Q: A phenylalanine sits among the loops of our target, a DF family (seleno)protein from an unclassified Streptomyces, and a 94-residue minibinder is placed against those loops.

The target sequence is: MNVEVLVIPDCPHSEPAAARVRQVLTELGLDDVEVSTRVITDQVQAERTGFTGSPTLLIDGHDPFTEPGRQAGLACRVYRTPDGFSGLPSPGQLRQALTSEPSQTRGDTRTGRVHEGKHGP

The starting binder is: SSEEEEKRRLIERIRKIKKKVKKLKEKLKQDPDGNKEIISLLDVILEQLEGMEENPKNPKTVKKRMKNIFKNGIQKVEEDGDEFKEILEELMKD

This is the structural model for those sequences.
């Protein structure tokens, strides 16, 4: 699992986003998951990465909080959480996203049957 | 320089908007349970404004981000708020 945090330089939630993700990963016992931060500086980068505002979380290249009709852009993002609006997803929302990606609609995929021969190592 | 002057004007504009947002928040606290979502949105807006005030690197970029915060926030709240509109107009004011 690979986690990227996409940010803009002036968003006050940029640094706290990475910290919250790492905290949740530690709580889940996923300390070996790499978390990287990437700064998005122009519209072309935003469109390439699916960045719809700072911060955007990509889990294996997928935004678990994406909404239909949102457009790529250099803006600060607002998340709806159980406690109201926030500049970050809640720890519970992150926990749910980090444990359910990339689930099938039926959940037939079992983790114990994945083949390890995907280009090694 | 002219960039220093533009930056100073932006900081003053941010401070004026922060005052308006804080005043609106105080009014809404009269019914904190009924206004919970709007209050939380105003807190997010204040955090963004405070960050821009402390590190206003590019005035054009900061102005765009402020407008997008209010636009995106209003779209998520189904409320008829003239004060939200007034705050947005202040952000677009040159």
């Amino acid at each position: 699992m690979n986690v990227e945090v996409l940010v803009i330089p002036d968003c006050p939630h940029s640094e706290p986003a990475a910290a919250r993700v790492r905290q949740v990963l530690t709580e889940l016992g996923l300390d070996d998951v790499e978390v990287s931060t990437r700064v998005i500086t122009d519209q072309v980068q935003a469109e390439r990465t699916g960045f719809t505002g700072s911060p955007t979380l990509l889990i294996d290249g997928h935004d678990p909080f994406t909404e239909p009709g949102r457009q790529a852009g250099l803006a600060c993002r607002v998340y709806r959480t159980p406690d109201g609006f926030s500049g970050l997803p809640s720890p519970g929302q992150l926990r749910q996203a980090l444990t359910s990606e990339p689930s099938q609609t039926r959940g037939d995929t079992r983790t114990g049957r994945v083949h390890e021969g995907k280009h090694g190592p | 320089s002219s960039e220093e002057e533009e930056k100073r004007r932006l900081i003053e504009r941010i401070r004026k908007i922060k005052k308006k947002v804080k005043k609106l928040k105080e009014k809404l606290k009269q019914d904190p349970d009924g206004n919970k979502e709007i209050i939380s949105l105003l807190d997010v807006i204040l955090e963004q404004l405070e960050g821009m005030e402390e590190n206003p690197k590019n005035p054009k970029t900061v102005k765009k981000r402020m407008k997008n915060i209010f636009k995106n926030g209003i779209q998520k709240v189904e409320e008829d708020g003239d004060e939200f509109k007034e705050i947005l107009e202040e952000l677009m004011k040159d």

What kind of evidence is there?

A: Every structure and binding outcome here is a computed prediction, with nothing measured experimentally.

Q: The first step is Val62→Ala, at a position in the binder's helix 3 with no lasting target contact. Does it impair binding?

A: No, predicted binding is left intact. Alanine makes no lasting contact either, which probably explains the indifference. The starting design stays.

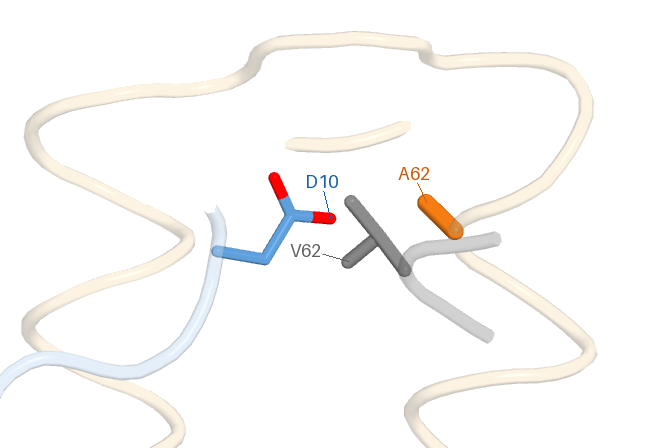
Val62→Ala near target Asp10, with the old side chain gray, the new one orange and target residues blue. These views use one predicted model apiece and draw its polar contacts as dashes; the text follows the consensus of the predictions, so the two can differ.

Q: Next come Glu37→Lys, Ser40→Glu and Glu47→Ile in helix 2, with Lys76→Arg in helix 3. The originals reach the target's Arg80, Phe85, His13 and Glu67, respectively. Would this variant be preferred?

A: No, the starting design is predicted to bind better and is kept. The variant cannot be placed reliably. Lysine facing target Arg80 may turn a salt bridge into repulsion, but no mutation can be singled out.

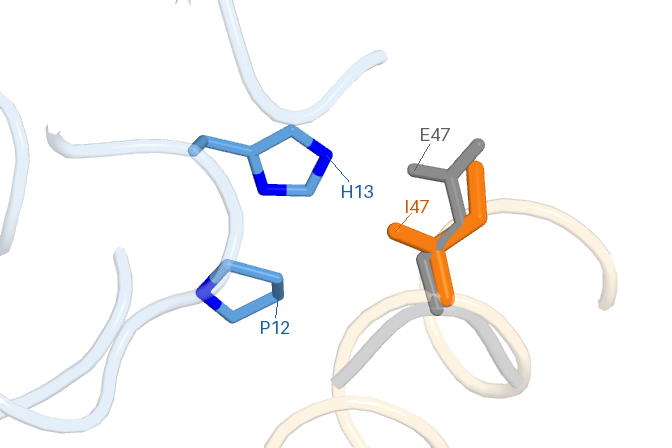
Glu47→Ile laid onto the earlier pose, beside target Pro12 and His13.

Q: Binder Gly51, in helix 2, has no regular partner on the target. How does binding shift, if at all, with Gly51→Phe?

A: It shifts upward in the prediction. The ring lies against target Asp10, Cys11 and Pro12, probably covering surface that glycine cannot reach. Elsewhere a few contacts lapse, while binder Asn72 gains a hydrogen bond to the backbone of target Cys76. This becomes the best design so far.

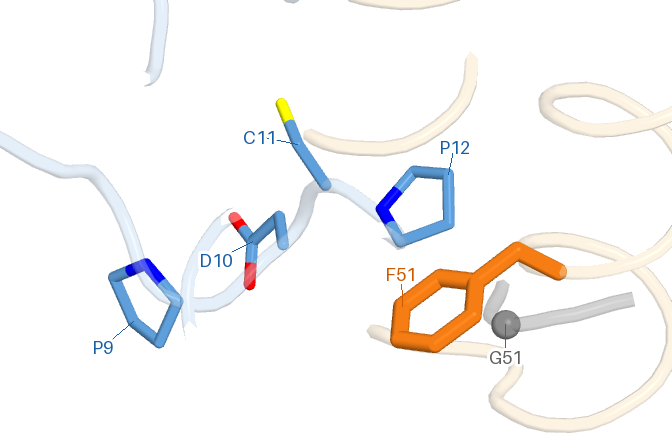
Gly51→Phe with target Pro9, Asp10, Cys11 and Pro12.

Q: Consider Ser40→Met, Phe51→Tyr, Asn68→Phe and Lys76→Tyr together. The old residues meet the target's Phe85, Pro12, Ala75 and Glu67, among others. Is the effect on affinity positive, negative or null?

A: Strongly negative, as computed, so all are dropped. No dependable pose emerges, and the contacts therefore cannot show which larger side chain is responsible.

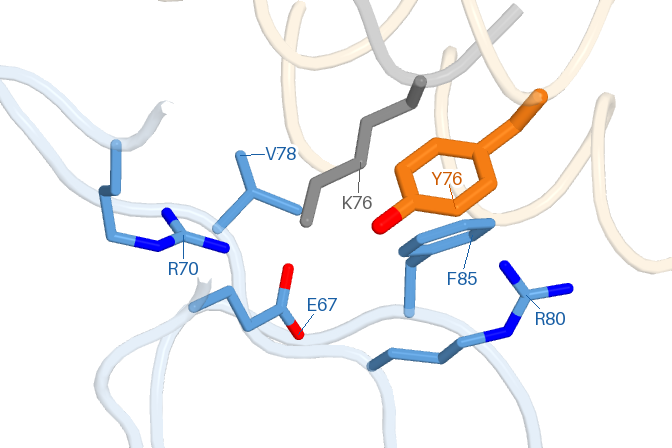
Lys76→Tyr with target Glu67, Arg70, Val78, Arg80 and Phe85.

Q: Does Phe51→Asp, replacing the ring that covers target Asp10 through Pro12, compromise binding?

A: Yes, predicted binding suffers greatly. Aspartate touches only Pro12 of that stretch. The likely costs are lost packing and a negative charge near the target's Asp10. Phenylalanine stays.

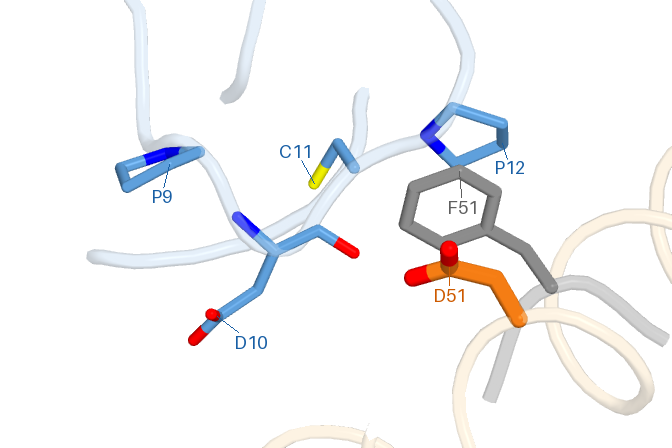
Phe51→Asp beside the target loop from Pro9 to Pro12.

Q: Could Phe51→Tyr alone, against that same loop, weaken the interaction?

A: Yes, it is expected to, though less than aspartate. Tyrosine keeps the ring's contacts and adds a hydrogen bond to the backbone of target Pro9, so the contacts don't explain the loss. Perhaps taking the hydroxyl out of water costs more than the bond repays. It is not kept.

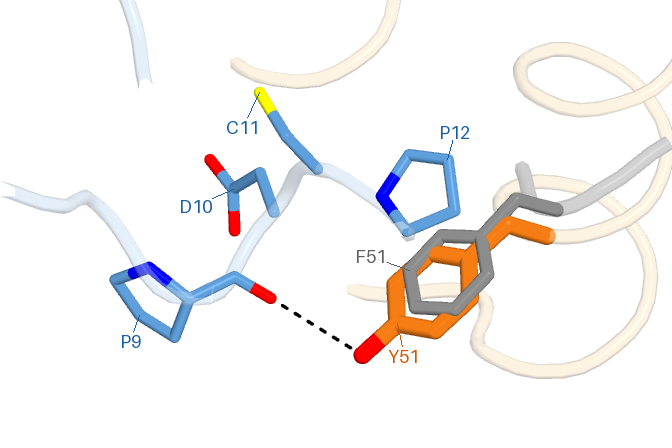
Phe51→Tyr with target Pro9, Asp10, Cys11 and Pro12.

Q: Binder Leu41, in helix 2, rests on target Phe85. Does Leu41→Met impair binding?

A: No, modelled binding is about the same. Methionine touches target Val78 as well as Phe85, and seems an adequate hydrophobic substitute of similar size. With no clear gain, leucine remains.

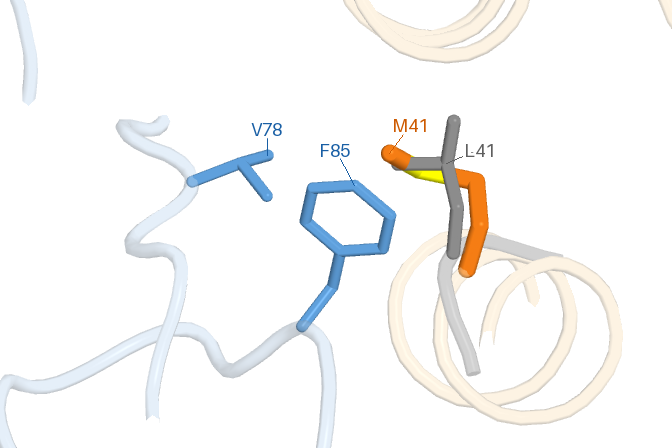
Leu41→Met with target Val78 and Phe85.

Q: A helical turn along, binder Val44 contacts target Phe85 and Ser86. Would Val44→Leu be preferred?

A: No, the best design so far is predicted to bind better. Leucine keeps target Ser86 but trades Phe85 for Val78, suggesting that the compact valine fits this spot more closely.

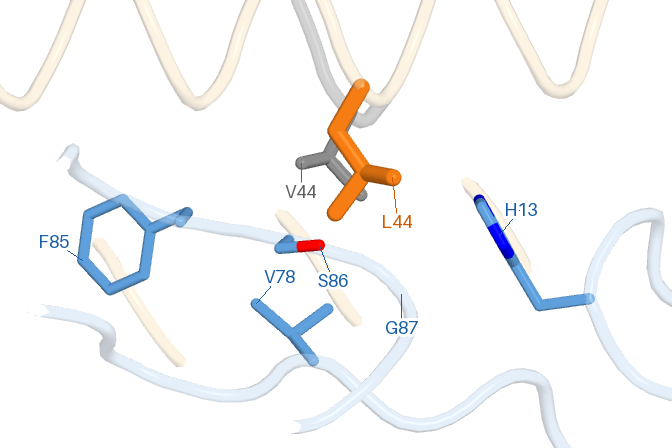
Val44→Leu among target His13, Val78, Phe85, Ser86 and Gly87.

Q: Back at the leucine resting on target Phe85, how does binding shift with Leu41→Ala?

A: Sharply downward in the prediction, so leucine is retained. Alanine still touches that ring, but a lone methyl group presumably buries much less of it.

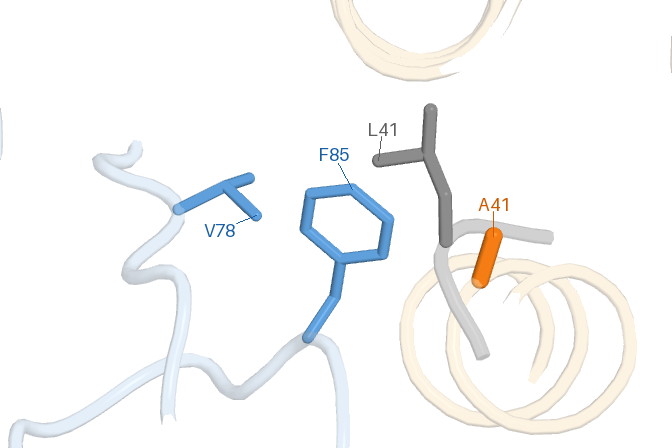
Leu41→Ala with target Val78 and Phe85.

Q: Binder Lys76 forms a salt bridge with target Glu67, lies against Val78 and Phe85, and sits near the positive Arg70. What is the effect of Lys76→Pro on affinity?

A: Essentially null, as computed. Proline holds no lasting contact, and the pose shifts, bringing binder Ile74 onto target Val78. Relief of charge repulsion may offset the lost contacts. The mutation is not carried forward.

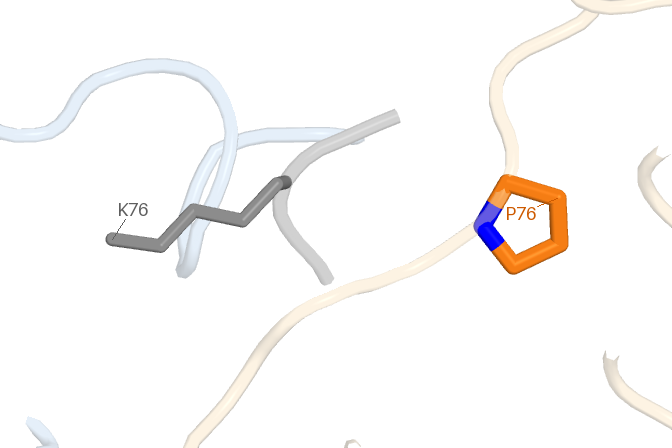
Lys76→Pro, with the old binder laid onto the new pose.

Q: Binder Arg65, in helix 3, leans on target Asp10. Does Arg65→Met compromise binding?

A: No, it is predicted to match the best design so far, which stays unchanged. Methionine touches the same aspartate, so a positive charge seems dispensable here.

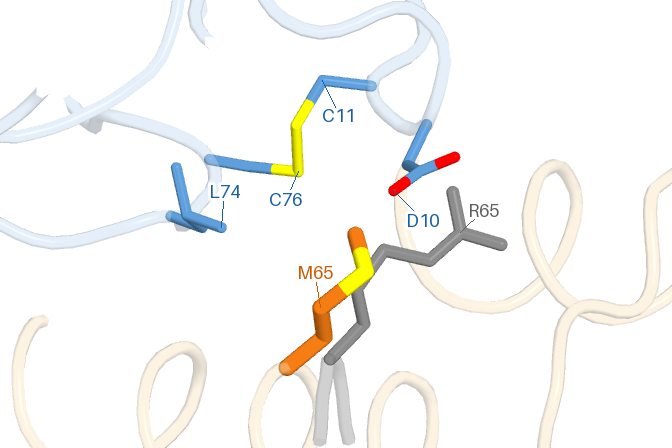
Arg65→Met with target Asp10, Cys11, Leu74 and Cys76.

Q: Binder Ser40 sits against target Gly84 and Phe85, hydrogen bonding to the latter's backbone. Could Ser40→Leu weaken the interaction?

A: Yes, a large weakening is predicted, and the binder has no reliable placement. Leucine's side chain cannot make that bond and is probably too bulky so near the target's backbone. Serine stays.

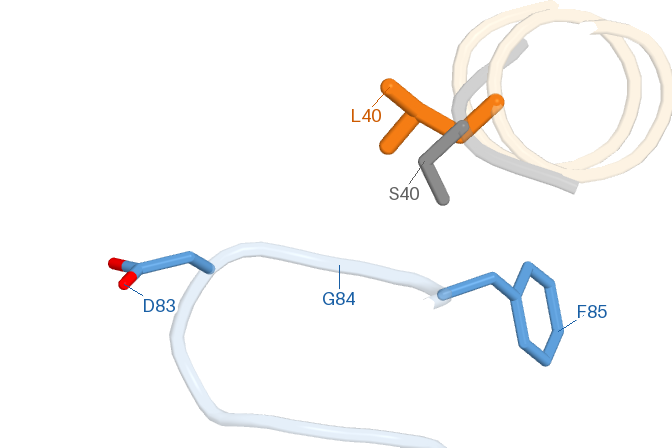
Ser40→Leu with target Asp83, Gly84 and Phe85.

Q: Binder Glu47 hydrogen bonds to target His13. Does Glu47→Asp impair binding?

A: No, predicted binding holds level. The shorter aspartate only grazes target Pro12 and His13, which suggests that the hydrogen bond contributes little. Glutamate remains.

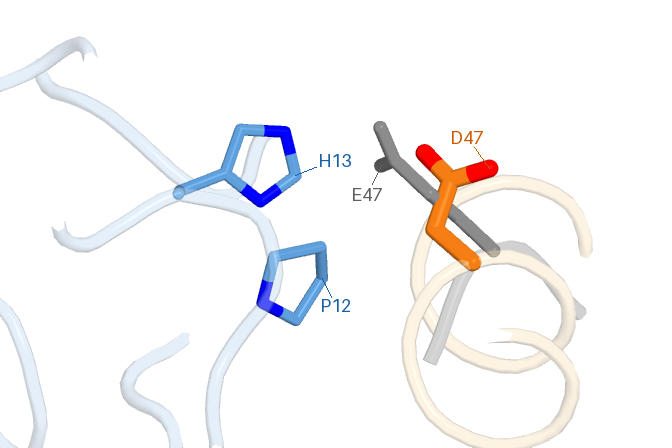
Glu47→Asp with target Pro12 and His13.

Q: Binder Gln48, in helix 2, touches target Pro12 and Cys76. Would Gln48→Leu be preferred?

A: No, the prediction favors keeping glutamine. Leucine holds only the proline. Binder Ile69 picks up target Cys76, but binder Asn72 loses its hydrogen bond there and binder Lys76 leaves target Val78. The branched side chain may unsettle its neighbors.

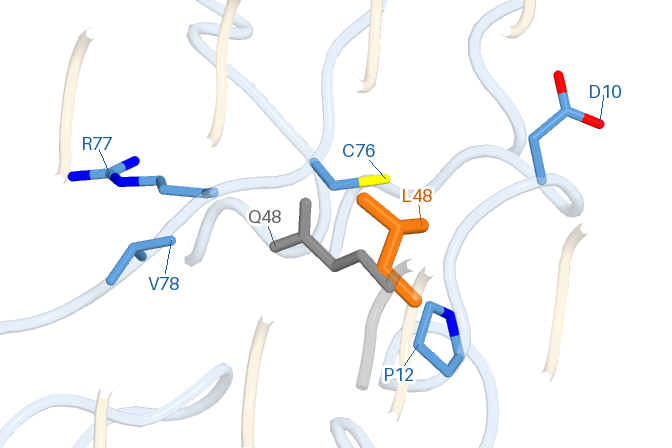
Gln48→Leu with target Asp10, Pro12, Cys76, Arg77 and Val78.

Q: Another step combines Glu37→Pro, Glu47→Tyr, Lys57→Glu and Lys76→Tyr. Lys57, in a binder loop, just brushes target Asp10, while the others pair with target Arg80, His13 and Glu67. How does binding shift?

A: Far downward, as modelled, with no trustworthy pose, and the set is discarded. Proline could disturb helix 2 and the new glutamate could repel target Asp10, but the causes cannot be separated.

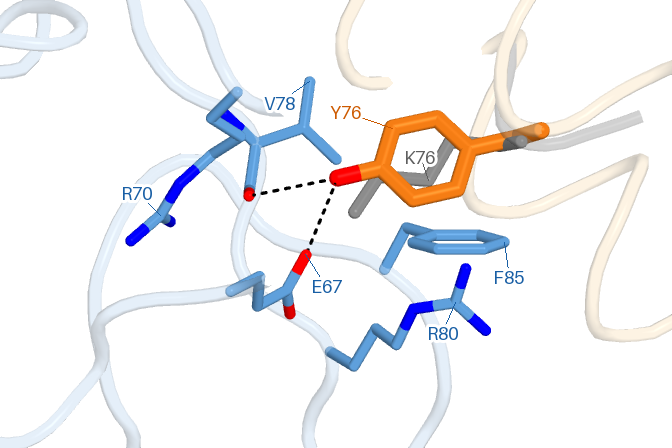
Lys76→Tyr amid target Glu67, Arg70, Val78, Arg80 and Phe85.

Q: Is the effect of Leu41→Val, again at the leucine on target Phe85, positive, negative or null?

A: Predicted to be strongly negative, leaving the pose uncertain. Since methionine is tolerated and alanine is not, this position probably needs reach as well as hydrophobicity. Leucine stays.

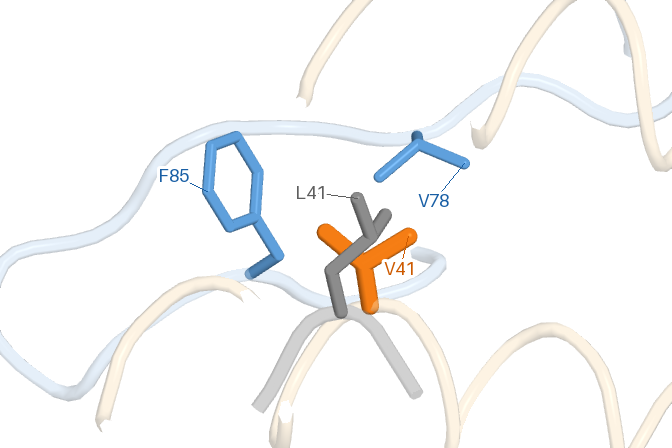
Leu41→Val with target Val78 and Phe85.

Q: Does Lys76→Ser, replacing the lysine near target Glu67 and Arg70, compromise binding?

A: No, it's a predicted improvement, and it is carried forward. Serine hydrogen bonds to target Arg70, keeps the Val78 and Phe85 contacts and makes a backbone hydrogen bond with Arg80. Binder Val77 also reaches target Phe85. The likely benefit is removing repulsion while, unlike proline, staying in contact.

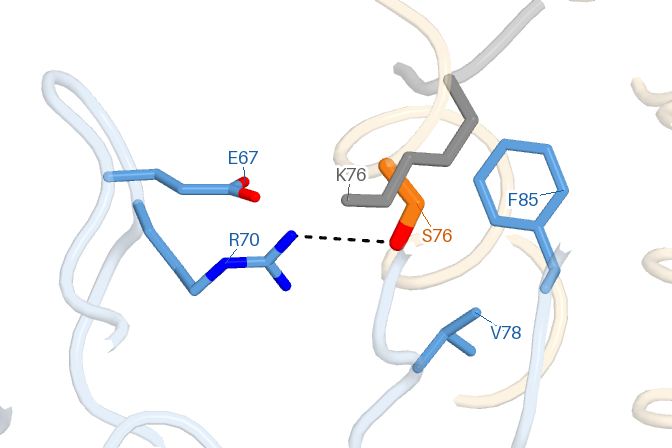
Lys76→Ser with target Glu67, Arg70, Val78 and Phe85.

Q: Now take Glu37→Ile, Arg65→Gln, Asn72→Thr and Asp94→Val. The first two replace salt bridges to target Arg80 and Asp10. Binder Asn72, in helix 3, bonds to the backbone of target Cys76, and the binder's terminal Asp94 has no regular partner. Could these weaken the interaction?

A: Unlikely; they are predicted to strengthen it, and all are kept. Binder Ile37 meets target Phe85, binder Thr72 meets target Val78, and binder Gln65 only skims target Asp10, while Val94 stays unengaged. Added nonpolar packing may outweigh the lost polar bonds, though no single mutation can take the credit.

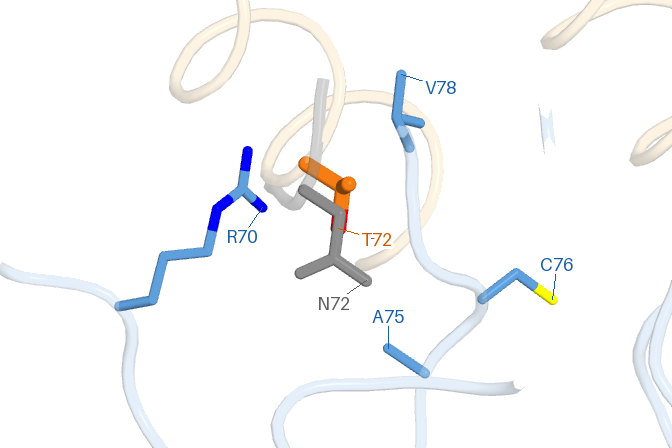
Asn72→Thr with target Arg70, Ala75, Cys76 and Val78.

Q: Which design comes out best overall?

A: The one carrying Glu37→Ile, Gly51→Phe, Arg65→Gln, Asn72→Thr, Lys76→Ser and Asp94→Val. It is predicted to bind far better than the start, with a confidently modelled interface.

Its sequence is: SSEEEEKRRLIERIRKIKKKVKKLKEKLKQDPDGNKIIISLLDVILEQLEFMEENPKNPKTVKKQMKNIFKTGIQSVEEDGDEFKEILEELMKV

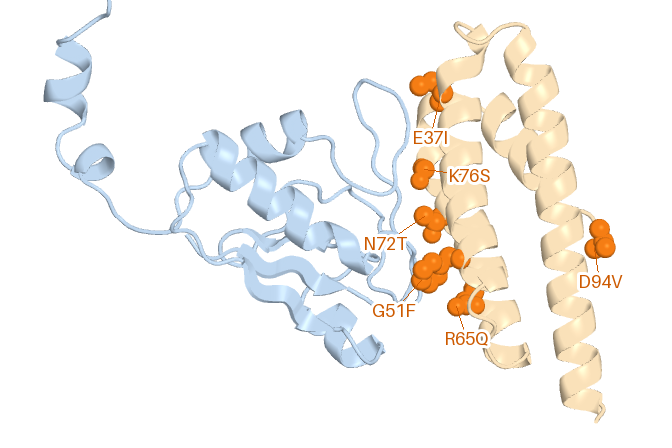
The final complex, with the target pale blue, the binder pale orange and side chains that differ from the start as orange spheres.

Q: What does this target want from a binder?

A: The predictions favor covering two loop patches. Around target Phe85, they favor a small hydrogen-bonding serine at binder position 40, a long hydrophobic leucine or methionine at 41, and a compact valine at 44. Serine at 76 suits the edge beside target Arg70. Isoleucine at 37 and threonine at 72 add packing, although their support comes only as part of a group.

At target Asp10 through Pro12, they favor phenylalanine at binder position 51, with glutamine at 48 spanning target Pro12 and Cys76. Binder positions 47, 62 and 65 tolerate the single mutations tried.

They disfavor shortening binder residue 41, placing leucine at 40, 44 or 48, and giving 51 a negative charge or a hydroxyl. Across these steps, well-fitted packing appears to matter more for predicted binding than keeping every salt bridge or adding a hydrogen bond.